User: The target is a DUF2383 domain-containing protein from Eubacteriales.

Target sequence: MEKITDRTPSEALNDNLKGLYMGMDIFKRYEKKCKSNDLKNLLNDVINLYSKEACELSSKISALGDSPALNVGILGKASEAIYNIKTVTADTDSEILEESIKAFKTGIIMFQKFLHEKEDQLDKESIDLVKNMIQENEELSKKLNEYSSPHQANFF

Starting binder: KESDAVKKLEEAIDKLFEVIYELPEDAKFGFLFFMIFFFGDDDDDDFDDLAEKFEKLIDSEDEDDDEEFEEFLKKFKEYLEKKLKKVAKKKKKK

Modelled complex:
Amino acid sequence: MEKITDRTPSEALNDNLKGLYMGMDIFKRYEKKCKSNDLKNLLNDVINLYSKEACELSSKISALGDSPALNVGILGKASEAIYNIKTVTADTDSEILEESIKAFKTGIIMFQKFLHEKEDQLDKESIDLVKNMIQENEELSKKLNEYSSPHQANFF
Amino acid sequence: KESDAVKKLEEAIDKLFEVIYELPEDAKFGFLFFMIFFFGDDDDDDFDDLAEKFEKLIDSEDEDDDEEFEEFLKKFKEYLEKKLKKVAKKKKKK
């Protein structure tokens, strides 16, 4: 019936938190499927960053007086369905990397949109937290893109 | 027929949307966020259109939310089928 209201900041943070849990699940599945140890290490870096960010969002949601999502919950069926679709399109290491870069960049965009839309409703600490998450994600996104550039000479 | 990969993709997409329809109401918006997160493409004009509809759904305050939700799901399903069938056809030629 009634909930045709704007998302509150804590509700929007919880949506992002659930996104991190689903992202960790999909990236873990990619890590198991890919063959290169270097790619496995990069995907573990993504998973570890998302795990850190999930802890940070959980703490912030609790501090706002709301209940943070604890896991994917019922959305676990959705993660499996998403993965089954992705196995058609992301089979080789190159395809897995390409899909991972796109998904990771979209996640950054979602954090940026959250901040843009909710910044006026957030305290300074929350704004700085999300800005730091965006920066950390952007740094890792650069690392993923550098790995996908086979013509790039390594620098010392 | 020899588009078995395309048929399997269509079945997987149908299954995903069955999962969406079974979700509790308060989980549907979170799941739509995840679908854009995993299937979005910021270099794709069709994705830009979907993102705009999703933003409208998030901001909607009127009683037409169910109708707009259904329309969004139809557009998103069309997007996935179009985009992923191209990939499936390429892998078939291998």

Advisor: Every structure and every effect on binding described here comes from computation, not experiment.

User: Gain, loss or no change from F34I?

Advisor: No predicted change. In binder helix 2, Phe34 lies against the target's Gly19 and Met22, while isoleucine meets Met110 instead. One hydrophobic contact seems to substitute for another. Phe34 stays.

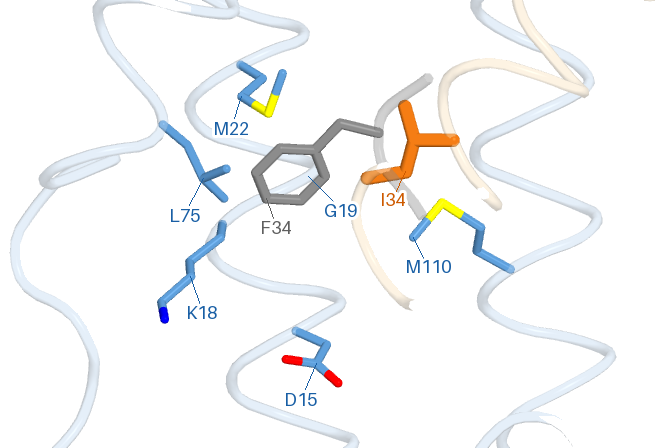
F34I near target Gly19, Met22 and Met110, with the old side chain gray, the new one orange and target residues blue. These views use one predicted model apiece and draw its polar contacts as dashes; the text counts only contacts that most of the models share.

User: True or false: L16W+F37I+V87S would boost affinity.

Advisor: False; predicted affinity goes down, and the swaps are dropped. Originally, binder Leu16 touches target Ala81 and Ile85, Phe37 touches Thr106, and Val87 touches Thr89. The variant cannot be placed reliably, so its contacts offer no explanation.

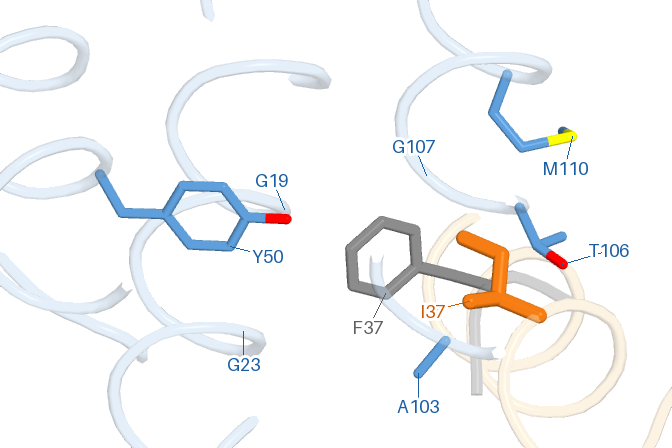
F37I with target Ala103, Thr106 and Met110.

User: Rank D26G against the working design: which binds more strongly?

Advisor: The variant appears stronger in the model and becomes the working design. Asp26, in binder helix 2, has no steady partner, and glycine only grazes target Arg7. The binder shifts, however: its Leu16 moves from target Ile85 to Ile82, and its Glu22 reaches Ile74. The benefit may come from this repositioning.

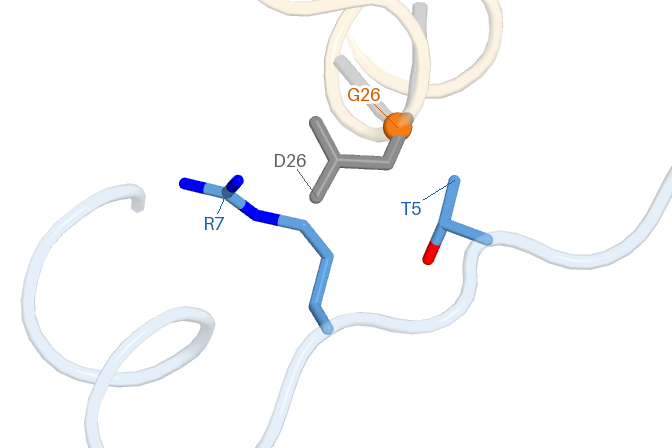
D26G near target Thr5 and Arg7, with the old binder overlaid on the new pose.

User: Is binding worse or better with F37Y?

Advisor: Neither; it is predicted to be unchanged. Both rings rest on target Ile109, and tyrosine's hydroxyl finds no partner. Phe37 stays.

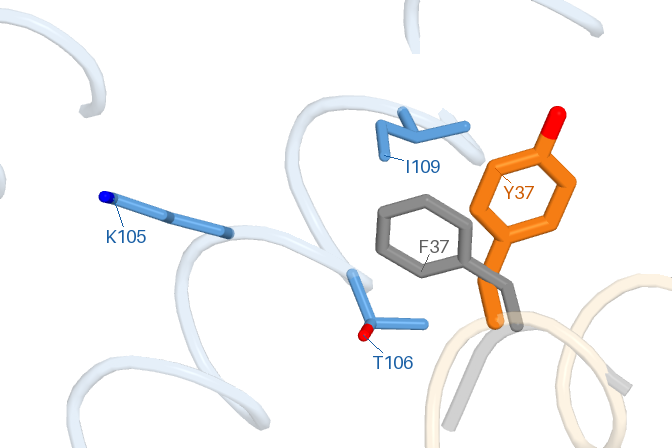
F37Y beside target Lys105, Thr106 and Ile109.

User: Could F34Y+F38I+K91I cost the binder some grip?

Advisor: Yes, the modelled grip loosens sharply, and the binder sits differently. Tyr34 keeps target Met22 but leaves Ile82, Thr106 and Met110, hydrogen-bonding to the Val72 backbone instead. Ile38 abandons target Ala103 and Thr106, moving toward Ser79 and Tyr83. In helix 4, Ile91 cannot make lysine's salt bridges to target Asp91 and Glu95. Any of these could matter, and none is kept.

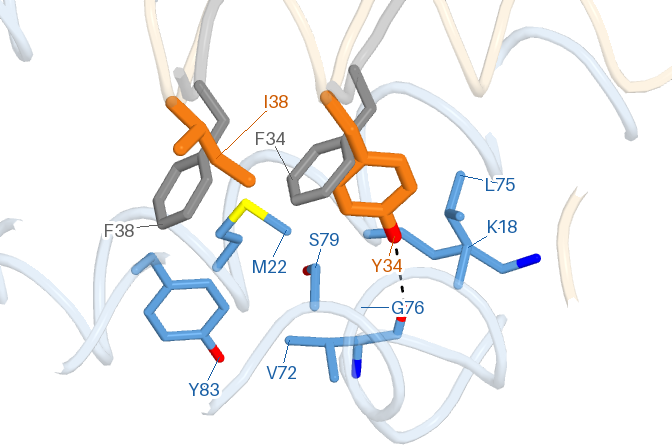
F34Y+F38I among target Met22, Val72, Ser79 and Tyr83, with the old binder overlaid on the new pose.

User: Does E22D+F38L+F39V show enhanced affinity?

Advisor: No, predicted affinity is greatly diminished, so the set is discarded. Binder Glu22 had paired with target Lys77, while Phe38 and Phe39 flanked Lys86. All three side chains shrink, which might weaken those contacts, but no dependable pose emerges to check.

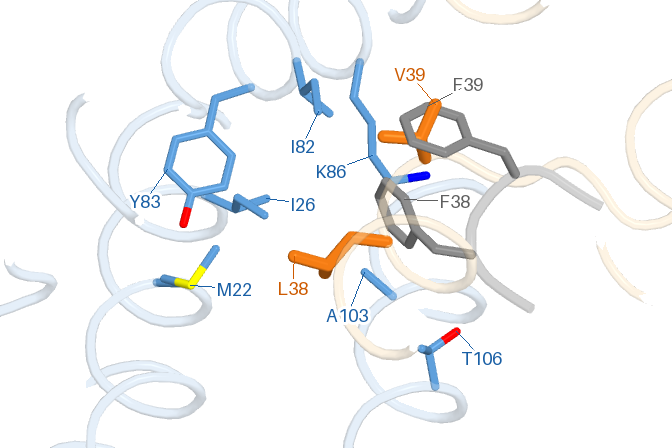
F38L+F39V near target Ile82, Lys86 and Ala103.

User: Gain, loss or no change from F29E?

Advisor: A large predicted loss. Phe29, in binder helix 2, covers target Met1, whereas glutamate holds no steady contact. Binder Phe34 also loses target Ile82. A charge probably cannot replace the ring against that greasy methionine, so Phe29 stays.

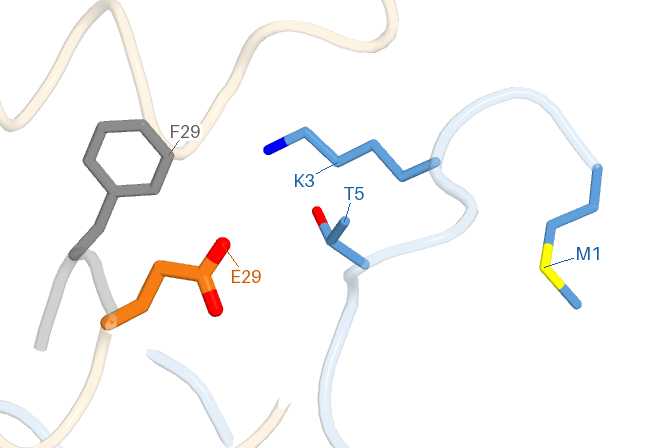
F29E near target Met1, Lys3 and Thr5.

User: True or false: F39W+D65F+K91R would boost affinity.

Advisor: False; computed affinity falls. Binder Trp39 keeps target Ile85 but trades Lys86 for Ile82, and neighboring Phe38 loses Thr106. Phe65, in a loop, adds target Ile4 to Met1, and Arg91 preserves both salt bridges. Tryptophan's bulk may disturb the fit, but that is not tested separately. All three are dropped.

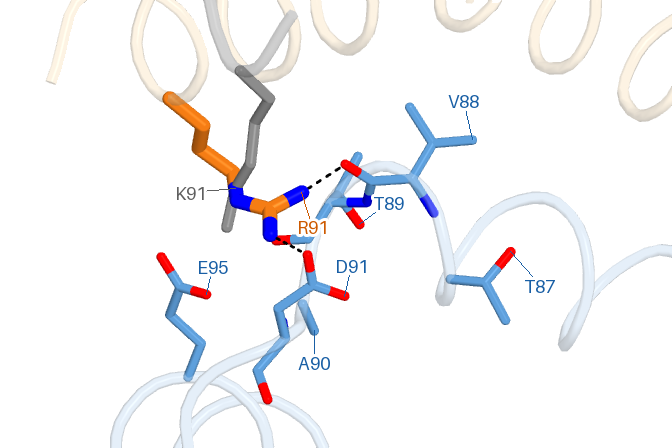
K91R with target Val88, Thr89, Asp91 and Glu95.

User: Which binds more strongly, G30W or the working design?

Advisor: The variant is predicted to be stronger and is carried forward. Gly30, in binder helix 2, only brushes target Met110 and Lys113. Tryptophan spans Asp15, Asn16, Gly19, Leu75 and Met110. Its broad ring likely fills the space above target Gly19, which has no side chain.

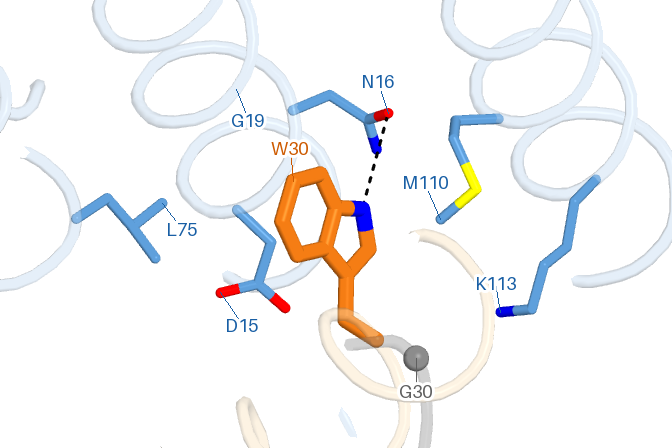
G30W among target Asp15, Asn16, Gly19, Leu75 and Met110.

User: Is binding worse or better with P24D+F31L+F33N?

Advisor: Better, by prediction, and all three join the working design. Unlike proline, the binder's loop residue Asp24 forms a salt bridge with target Lys18, though it also approaches like-charged Asp15. Leu31 keeps target Leu75 and Ala78 and adds Met22. Asn33 retains target Met110 but gives up Ile4 and Lys113. The new charge pair or closer packing could help; the credit cannot be divided.

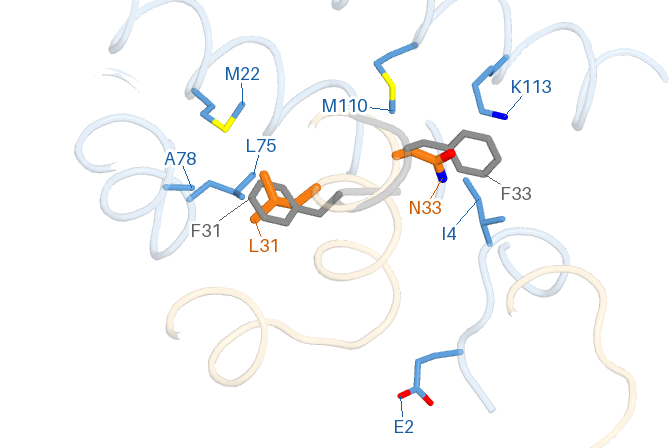
F31L+F33N near target Met22, Leu75, Ala78 and Met110.

User: Could L9M+F37M+I58M cost some grip?

Advisor: No, the modelled grip stays about as before. Binder Met9 keeps target Val88 but loses Ile85. Met37 adds target Thr106 and Met110 to Ile109 and Lys113, and Met58 settles against Ile4. These hydrophobic rearrangements bring no net benefit and are not kept.

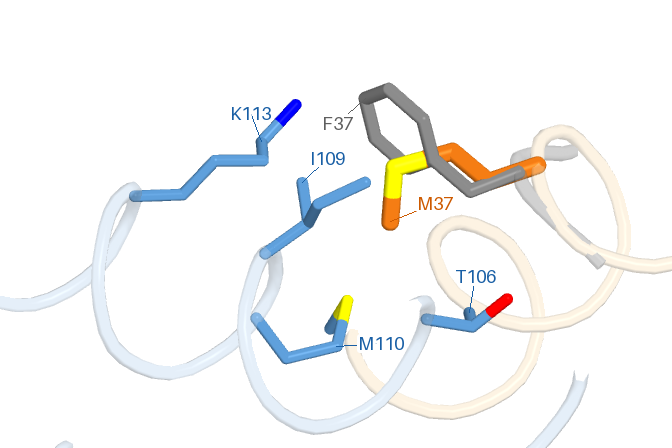
F37M with target Thr106, Ile109, Met110 and Lys113.

User: Does V19T+L23F show enhanced affinity?

Advisor: No, it is predicted to be much diminished, and both are dropped. Binder position 19 still meets target Lys77 and Ala78, and position 23 still meets Ile74 and Leu75, so the contacts do not explain it. Threonine's polarity or phenylalanine's bulk might suit this patch poorly.

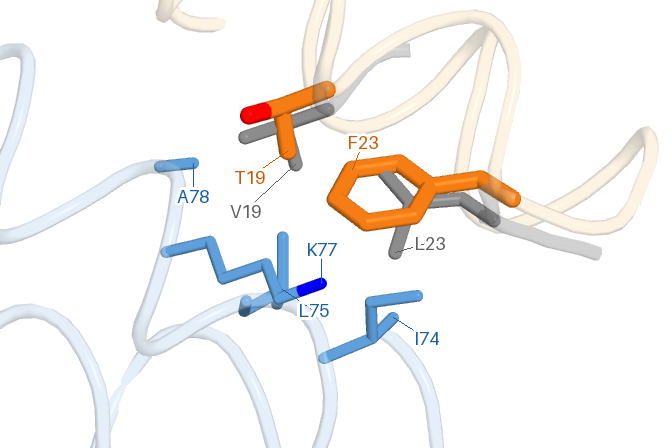
V19T+L23F against target Ile74, Leu75, Lys77 and Ala78.

User: Gain, loss or no change from I58D?

Advisor: No computed change. Ile58, in binder helix 3, skims target Lys3 and Ile4. Aspartate pairs with Lys113 but sits near Glu117, so attraction and repulsion may cancel. Ile58 stays.

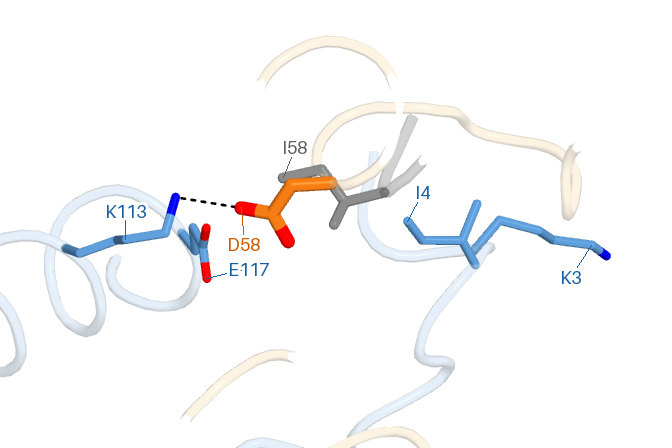
I58D near target Lys3, Ile4, Lys113 and Glu117.

User: True or false: F39I would boost affinity.

Advisor: False; predicted affinity drops steeply. Phe39, in binder helix 2, lies against target Ile85 and Lys86, while isoleucine only grazes Lys86 and Lys102. Binder Leu16 loses Ile85 too. Phenylalanine's reach and shape seem important, consistent with the losses in the sets containing valine or tryptophan here. Phe39 stays.

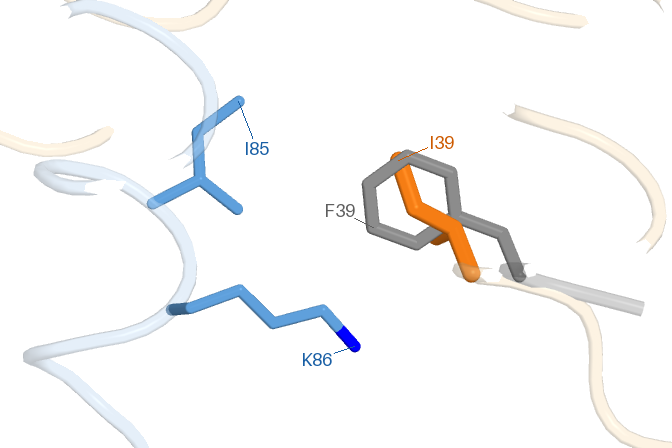
F39I beside target Ile85 and Lys86.

User: Rank L9M alone against the working design: which is stronger?

Advisor: Neither; they look equivalent in the model. Both side chains, on binder helix 1, touch target Ile85 and Val88, offering similar hydrophobic cover. Leu9 stays.

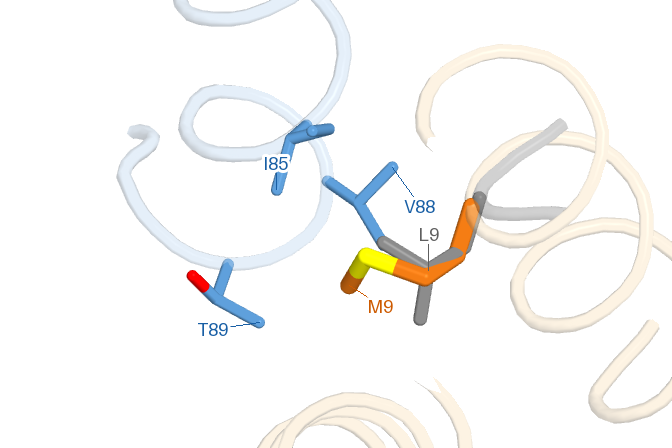
L9M with target Ile85, Val88 and Thr89.

User: Is binding worse or better with A5R+E22I?

Advisor: Neither; the prediction is about level. In binder helix 1, Arg5 brushes target Val88 just as alanine does. Ile22 keeps target Ile74 but forfeits the Lys77 salt bridge, suggesting that bridge is dispensable. Neither swap is kept.

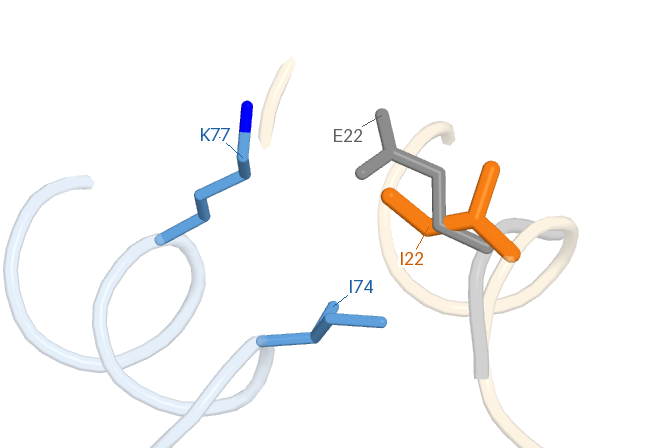
E22I beside target Ile74 and Lys77.

User: Could A12E+F38L cost some grip?

Advisor: No, the predicted grip tightens, and both are carried forward. Glu12, in binder helix 1, keeps alanine's contacts with target Asn84 and Ile85 and adds a hydrogen bond to Asn84. Leu38 retains target Lys86, Lys102 and Ala103, but loses Ile82 and a backbone hydrogen bond to Lys102. Binder Glu61 also pairs with target Lys3. The new polar contacts may help, though neither swap is isolated. F38L evidently need not be harmful, despite appearing in an earlier losing set.

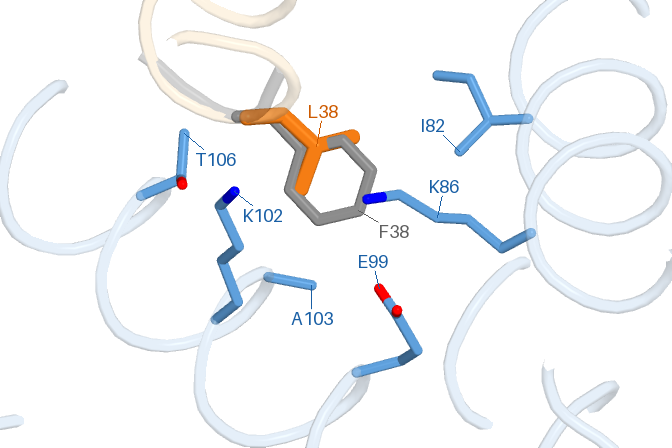
F38L among target Ile82, Lys86, Lys102 and Ala103.

User: Does E55Q show enhanced affinity?

Advisor: No, predicted affinity is comparable. Position 55, in binder helix 3, has no steady target contact either way, so its charge probably matters little. Glu55 stays.

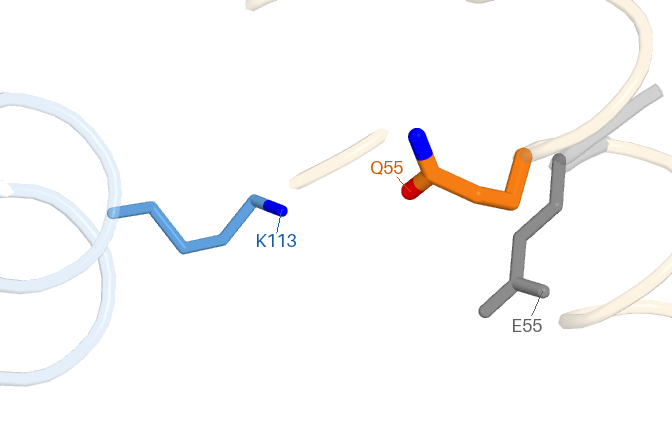
E55Q with target Lys113.

User: Which design is best overall, and what does this target want?

Advisor: The best combines D26G, G30W, P24D+F31L+F33N and A12E+F38L. It has a confidently modelled interface and is predicted to bind far better than the start.

Final binder: KESDAVKKLEEEIDKLFEVIYELDEGAKFWLLNFMIFLFGDDDDDDFDDLAEKFEKLIDSEDEDDDEEFEEFLKKFKEYLEKKLKKVAKKKKKK

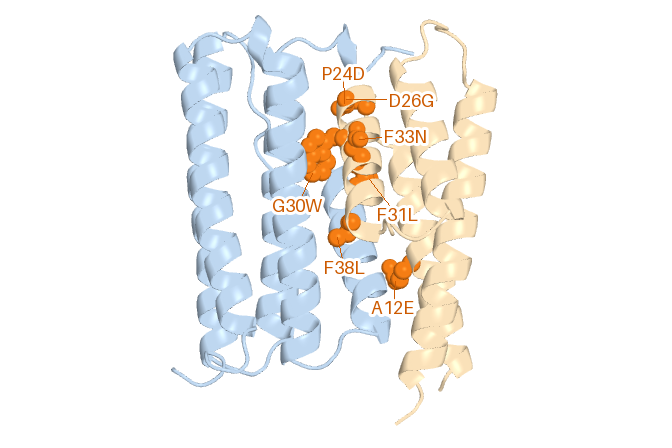
The final complex, with the target pale blue, the binder pale orange and side chains that differ from the start as orange spheres.

The predictions favor a mostly hydrophobic interface carried by binder helices 1 and 2. Binder Leu9, Ile13, Leu16, Val19 and Leu23 follow the target's surface from Val88 to Ile74. Helix 2 favors phenylalanine at 29 for target Met1, tryptophan at 30 over Gly19, and phenylalanine at 39 against Ile85 and Lys86. Binder Leu31, Phe34, Phe37 and Leu38 complete the packing, with some latitude at 34 and 37, while glycine is preferred to aspartate at 26.

Around this core, the best design pairs binder Glu12 with target Asn84, Asp24 with Lys18, and Lys91 with Glu95, though their individual worth is untested. The predictions argue against glutamate at binder position 29, isoleucine at 39, and Thr19 together with Phe23. They also show little return from a salt bridge placed beside a like charge at 58.